# Designing a minibinder against a bacterial antitoxin

The target is a bacterial antitoxin, or possibly one domain of it: MDRISVNPQIHFGKPCIALTRITVQSVLELLNEGLSFAEIIQDYYPDLQVEDIRACLQYAIALVAAEDVHLALANS

The starting design is a minibinder of 87 residues: GSDLIDEILERDPELLPFGERWKELVKKALEEVDEKGEIDPETKKEMEKVIVEIVDEANLDAETAIELFKEFKEVIMERLKEVVKKR

This is the structural model for those sequences.
């Protein structure tokens, strides 16, 4: 079951958590600021599940595994 | 570089089982490259999951987690060049 969706009408096609407008990039930026999964949910996105955050990270890693051209999505 | 997993483990000894699993999967991936010239998709998926678990357990930042996977890719690409050269 895909928790990450790409819709050209939402954030110009940036990958987002399904049924939300929360981008994978936004979640990764919070992880890079040092927040735990629980802190991201508690302080920023209370409607998310831990599985949503795990999916964001797995999506970014899978892009690195597939092709170098997709690395910009994980790092931006 | 090549020791990023060891640096992570020194900081957080509670990660030792995940670090050992990661190293086992790297060894398995290298064996698959030696035998088949590619990594099984199931091995790749398991490696992705282990990194996600390390981030969760250690509160590791996403940039470091991605760098760990990039280091692995570089090791695999170097081994593939050696395999192709011998074939």

The site on the target is mostly helical. It offers hydrophobic side chains, including Leu28, Leu31, Phe37, Leu57, Ile61 and Val64, along with the polar Asn32, the positive Arg54 and the negative Glu67 and Asp68. The binder meets this surface with its third and fourth helices and the loop between them.

Every structure and effect described here comes from a computed prediction of the interface, not from measurement. Each variant makes one or two substitutions in the running best binder, initially the starting design, and is compared with it.

## 1. What does glutamate 48 to lysine do?

The modelled interaction gets much weaker. Glu48, on the binder's third helix, rests against the target's Ile61 and Ala62, and with lysine there the binder can no longer be placed reliably. Both side chains have a hydrocarbon stem that can pack, so reversed charge or added length may be responsible, though the original contacts do not settle which.

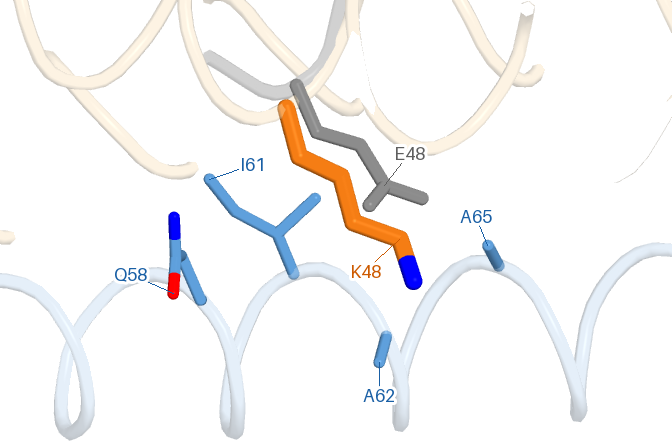
Glutamate 48 to lysine, with the old side chain in gray, the new one in orange and the target's Gln58, Ile61, Ala62 and Ala65 in blue. Each close-up shows one of several predicted models, with close polar atoms joined by dashes; some don't hold up in repeat predictions, and the text doesn't count them.

## 2. How does lysine 70 to alanine fare?

The calculation disfavors it. Lys70, on the binder's fourth helix, only grazes the target's Val64, yet trimming it to a methyl group leaves the binding arrangement uncertain. So marginal a contact does not explain the result, although the positive charge may be useful near this acidic part of the target.

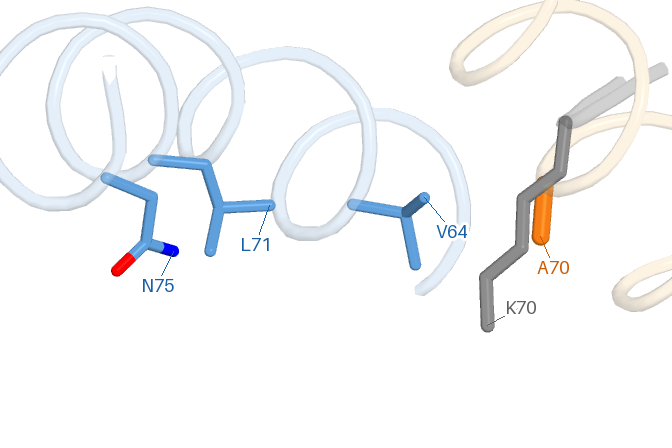
Lysine 70 to alanine, shown with the target's Val64, Leu71 and Asn75.

## 3. What about valine 52 to alanine?

This substitution is strongly disfavored. The binder's Val52 sits against Arg54, Leu57 and Gln58 on a target helix, while the alanine variant has no dependable position on the target. Valine's branched side chain probably fills a space that alanine is too small to occupy.

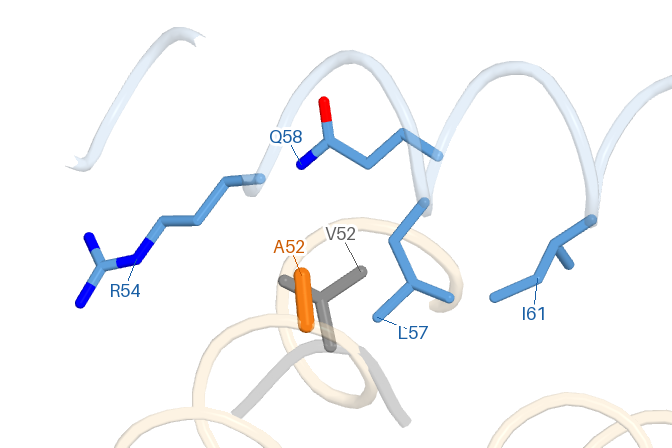
Valine 52 to alanine beside the target's Arg54, Leu57, Gln58 and Ile61.

## 4. What follows from aspartate 56 to serine?

A much weaker modelled interaction follows. The binder's Asp56 lies against the target's Phe37 and forms a salt bridge with its Arg54. Serine can make hydrogen bonds but has no charge to pair with arginine, which may be why no convincing complex emerges.

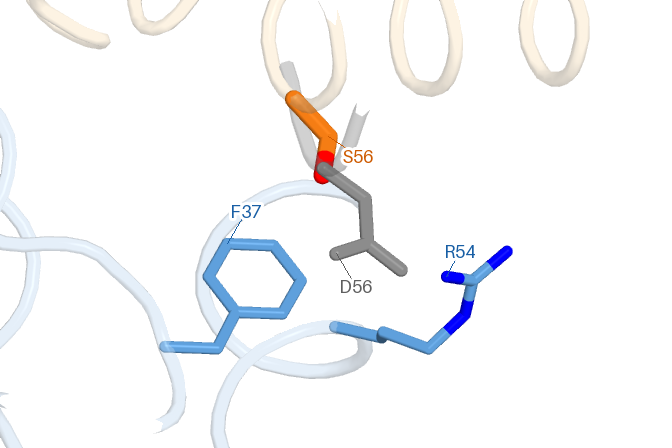
Aspartate 56 to serine, overlaid on the earlier design's pose, with the target's Phe37 and Arg54.

## 5. How do glutamate 63 to aspartate and lysine 70 to arginine fare together?

The pair is favored by the calculation and becomes the running best. The binder's Glu63 made a hydrogen bond to the target's Asn32 through the backbone. The shorter Asp63 keeps that bond, adds a side-chain hydrogen bond and packs against the same residue.

Where the binder's Lys70 only brushed the target's Val64, Arg70 settles against it and forms a salt bridge with the target's Glu67, a pairing that suits arginine's broad charged end. Elsewhere, the binder's Asn59 loses its hydrogen bond to the backbone of the target's Ser36. Either substitution could account for the gain, and both are carried forward.

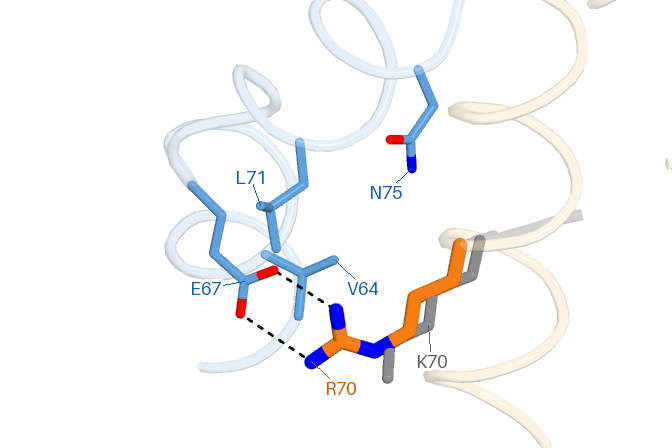
Lysine 70 to arginine among the target's Val64, Glu67, Leu71 and Asn75.

## 6. What happens with isoleucine 51 to methionine and lysine 81 to leucine?

The modelled interaction weakens sharply, and the binder's placement becomes uncertain. Its Ile51 had packed against the target's Ile61, while its Lys81, on the fourth helix, had no consistent partner. Flexible methionine may fit less snugly than branched isoleucine, but the two substitutions cannot be separated here.

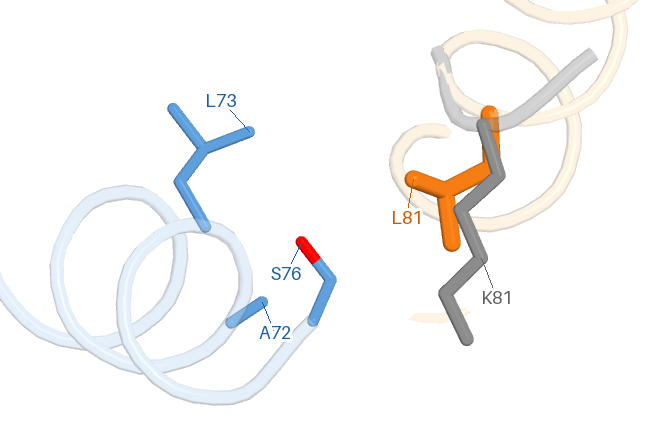
Lysine 81 to leucine, shown with the target's Ala72, Leu73 and Ser76.

## 7. What about arginine 70 to glutamate with lysine 81 to methionine?

This pair is heavily disfavored. The binder's Arg70 had contacted the target's Val64 and Glu67, and the variant yields no trustworthy arrangement. Glutamate would put a negative charge near the former salt-bridge partner, itself negative. Repulsion is therefore plausible, though the methionine may also contribute.

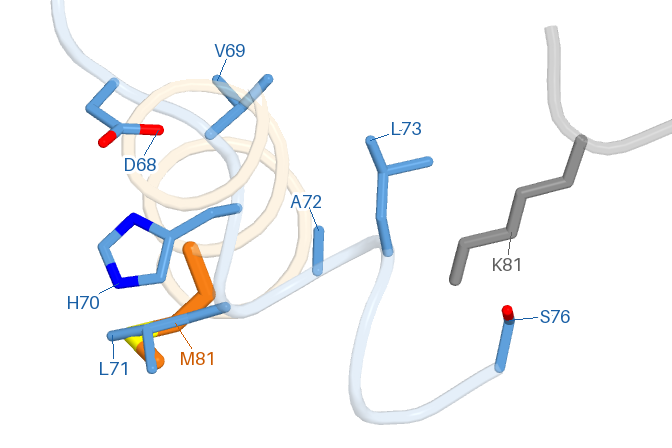
Lysine 81 to methionine, overlaid on the earlier design's pose, with the target's Asp68 through Leu73 and Ser76.

## 8. What do glutamate 48 to tyrosine and glutamate 53 to glutamine do?

They make the modelled interaction far weaker. In the running best, the binder's Glu48 touches the target's Ile61, and the binder's Glu53 forms a salt bridge with the target's Arg54. The variant cannot be positioned with confidence. A bulky ring at 48, the loss of negative charge, or both could be the cause.

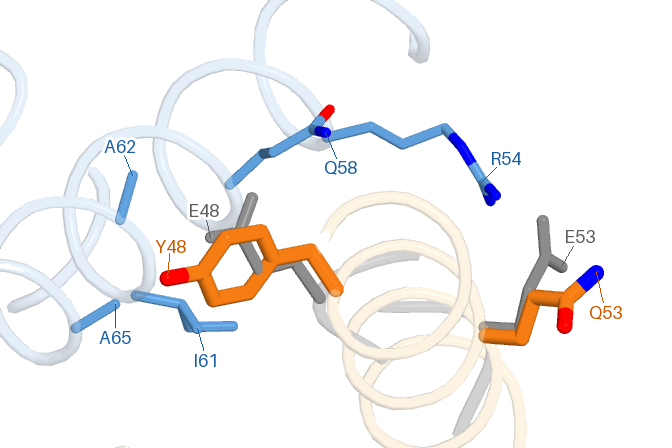
Glutamate 48 to tyrosine and glutamate 53 to glutamine, overlaid on the earlier design's pose, with the target's Arg54, Gln58, Ile61, Ala62 and Ala65.

## 9. How does aspartate 56 to tyrosine fare with lysine 81 to glutamate?

The calculation disfavors the combination. The binder's Tyr56 still meets the target's Phe37 and also reaches its Val50, but cannot form a salt bridge with its Arg54. The binder's Glu81, like the lysine before it, makes no lasting contact.

Other binder residues lose partners on the target too: Glu53 parts from Arg54, Val55 from Phe37, and Ala62 from Leu28. The ring's extra packing apparently does not make up for these losses.

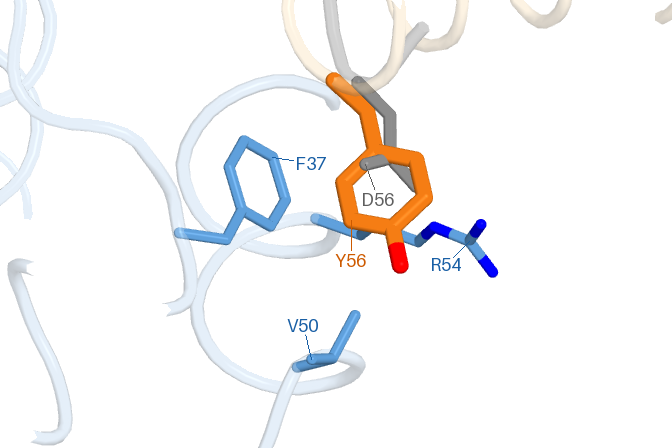
Aspartate 56 to tyrosine beside the target's Phe37, Val50 and Arg54.

## 10. What does aspartate 63 to glutamine do?

The modelled interaction gets weaker. The binder's Gln63 retains the backbone hydrogen bond to the target's Asn32 but gives up aspartate's side-chain bond and packing. The original glutamate, which is as long as glutamine, showed the same pattern. This suggests that a short side chain has the geometry this spot needs.

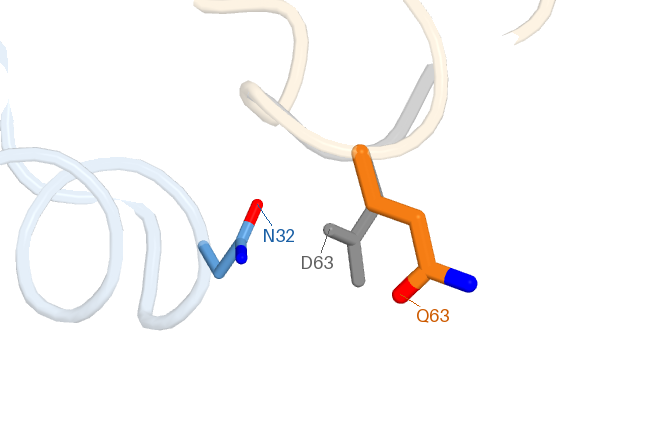
Aspartate 63 to glutamine next to the target's Asn32.

## 11. What happens with aspartate 56 to valine and lysine 81 to glutamine?

The variant is strongly disfavored, with no reliable placement on the target. The binder's Lys81 had no stable contact to lose, whereas its Asp56 engaged the target's Phe37 and Arg54. Valine, like serine and tyrosine, removes the negative charge at 56, making the lost salt bridge the likeliest explanation.

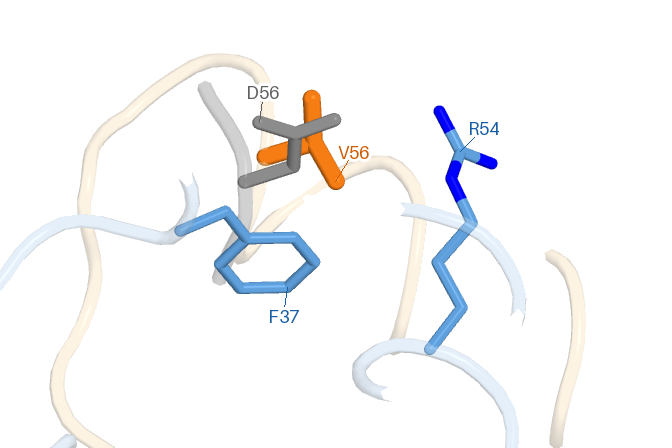
Aspartate 56 to valine, shown with the target's Phe37 and Arg54.

## 12. What about aspartate 63 to glutamine with methionine 77 to tyrosine?

Together they weaken the modelled interaction. The binder's Gln63 again keeps only the backbone bond to the target's Asn32, and its Tyr77 does not maintain methionine's contact with the target's Val69. The binder's Asn59 regains its bond to the backbone of the target's Ser36, apparently without compensating. Since glutamine was disfavored alone, the tyrosine's share is unclear.

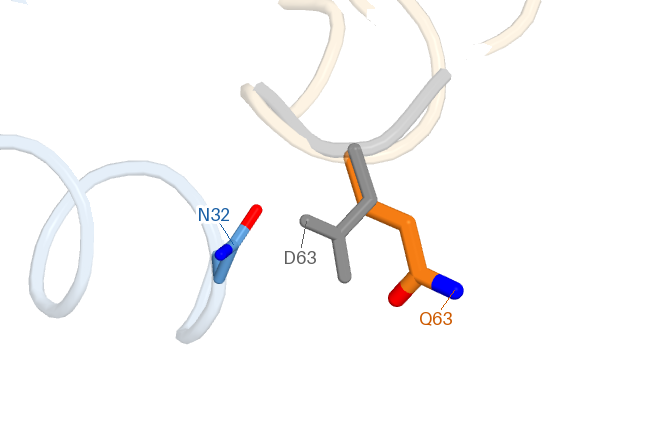
Aspartate 63 to glutamine in this paired variant, with the target's Asn32.

## 13. How does glutamate 53 to tyrosine fare?

It is disfavored by a wide margin. The binder's Glu53 formed a salt bridge with the target's Arg54, which Tyr53 merely skims. Less negative charge near the arginine may be the problem, as could also be true of the earlier glutamine here, and the ring's bulk may add to the cost.

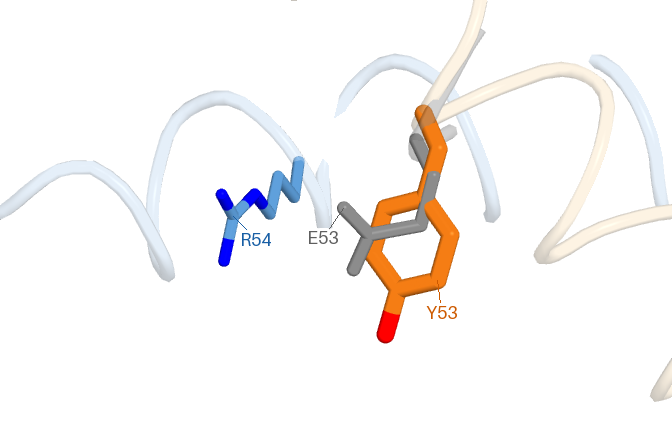
Glutamate 53 to tyrosine beside the target's Arg54.

## 14. What follows from alanine 62 to isoleucine?

The modelled interaction becomes much weaker. The binder's Ala62 nestles against the target's Leu28 and Leu31 and makes a backbone hydrogen bond to its Asn32. With isoleucine, the complex is no longer well defined. Although its chemistry suits a pair of leucines, there is probably too little room for it.

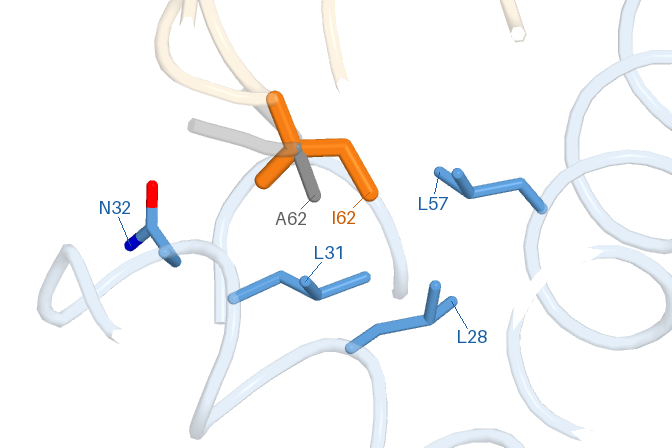
Alanine 62 to isoleucine among the target's Leu28, Leu31, Asn32 and Leu57.

## 15. What does aspartate 56 to glutamate do?

The modelled interaction gets stronger, and this variant becomes the running best. The binder's Glu56 preserves both the packing against the target's Phe37 and the salt bridge with its Arg54. Meanwhile, the binder's Ile66 gains contact with the target's Ala60, and the binder's Glu53 loses its own bridge to the arginine.

Unlike serine, tyrosine and valine, glutamate keeps the charge at 56. Its extra methylene group may let the helices sit more comfortably while the ion pair holds.

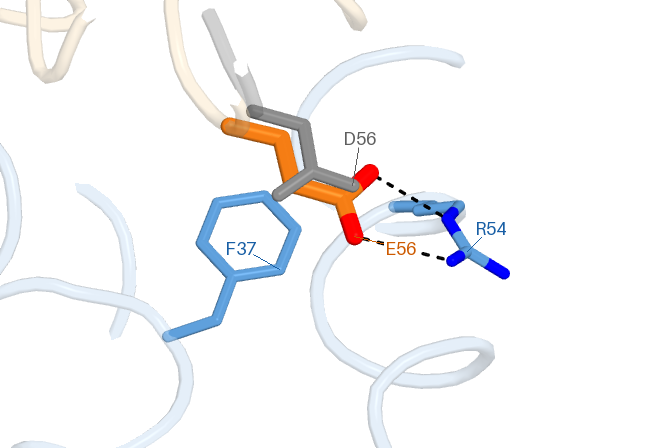
Aspartate 56 to glutamate, shown with the target's Phe37 and Arg54.

## 16. What happens with glutamate 56 to lysine and lysine 73 to isoleucine?

The calculation strongly disfavors the pair and finds no secure position for the binder. Its Glu56 had engaged the target's Phe37 and Arg54, and lysine would bring like charges together there. The binder's Lys73 had hydrogen-bonded to the target's backbone at Val64 and Glu67 and touched the target's Ala65. Isoleucine's side chain cannot donate such bonds, so either substitution could be costly.

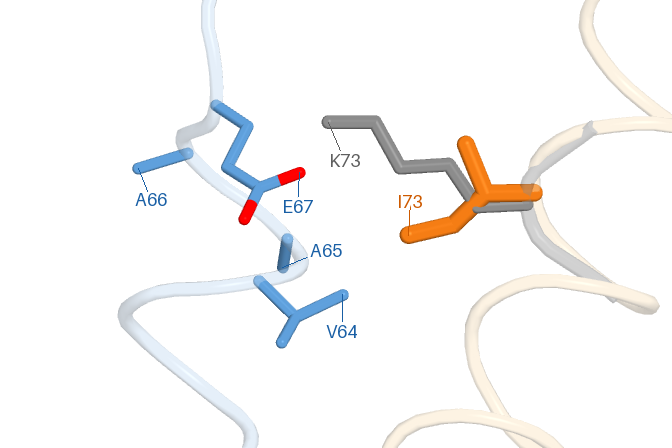
Lysine 73 to isoleucine, overlaid on the earlier design's pose, with the target's Val64, Ala65, Ala66 and Glu67.

## 17. What about lysine 81 to tyrosine?

The result is a weaker modelled interaction. Neither side chain at this binder position holds a consistent contact with the target, so the contacts offer no explanation. The result does caution against assuming that the earlier substitutions at 81 were harmless.

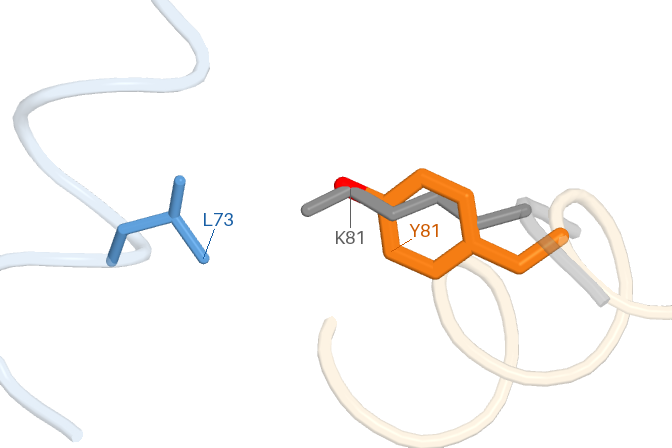
Lysine 81 to tyrosine, shown with the target's Leu73.

## 18. How do valine 55 to alanine and aspartate 61 to threonine fare together?

The calculation favors them, and both enter the running best. The binder's Val55 had packed against the target's Leu31 and Leu57, whereas Ala55 only grazes the latter. In the binder's loop, Asp61 had brushed the target's Leu31 and Asn32, and Thr61 now rests against that asparagine.

The binder's Glu48 gains contact with the target's Gln58 and Ala62, and its Val52 also reaches that glutamine, while its Ile66 leaves the target's Ala60. A smaller residue at 55 may let the third helix settle differently, or threonine may improve the loop's fit. Neither substitution is tested alone.

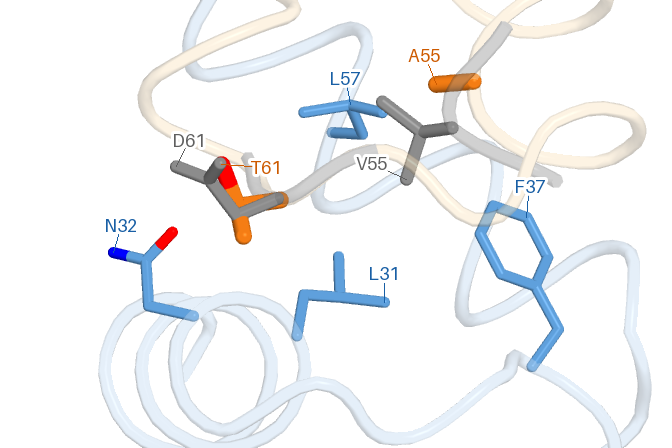
Valine 55 to alanine and aspartate 61 to threonine, with the target's Leu31, Asn32, Phe37 and Leu57.

## The resulting design

The best design overall is variant 18: GSDLIDEILERDPELLPFGERWKELVKKALEEVDEKGEIDPETKKEMEKVIVEIAEEANLTADTAIELFREFKEVIMERLKEVVKKR

It carries valine 55 to alanine, aspartate 56 to glutamate, aspartate 61 to threonine, glutamate 63 to aspartate and lysine 70 to arginine. Its modelled interaction is far stronger than that of the starting design, and its interface is predicted with confidence.

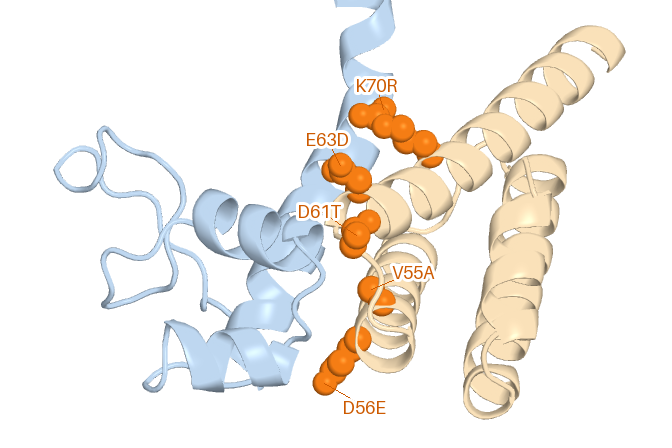
The whole final complex, with the target in pale blue, the binder in pale orange and the side chains that differ from the start as orange spheres.

## What does this target want from a binder?

The predictions favor closely fitted hydrophobic packing. The binder's Ile51, Val52, Ala65 and Phe69 cover the target helix bearing Leu57, Ile61 and Val64, and the binder's Ala62 fits against the target's Leu28 and Leu31. Size has to be judged at each binder position: valine is preferred to alanine at 52, alanine to isoleucine at 62, and alanine is accepted at 55 alongside threonine at 61.

Around that packing, they favor matched polar partners. Binder position 56 calls for an acid, preferably glutamate, facing the target's Arg54. A short aspartate at 63 suits the target's Asn32, and arginine at 70, introduced with it, pairs with the target's Glu67. The binder's Asn59 and Lys73 supply hydrogen bonds to the target's backbone, and its glutamates at 48 and 53 are preferred in every comparison made.

The predictions argue against removing or reversing the binder's charges at 48, 53, 56 and 70, shrinking 52, enlarging 62 or lengthening 63. They also favor leaving the binder's Lys81 in place, even though it has no regular partner on the target.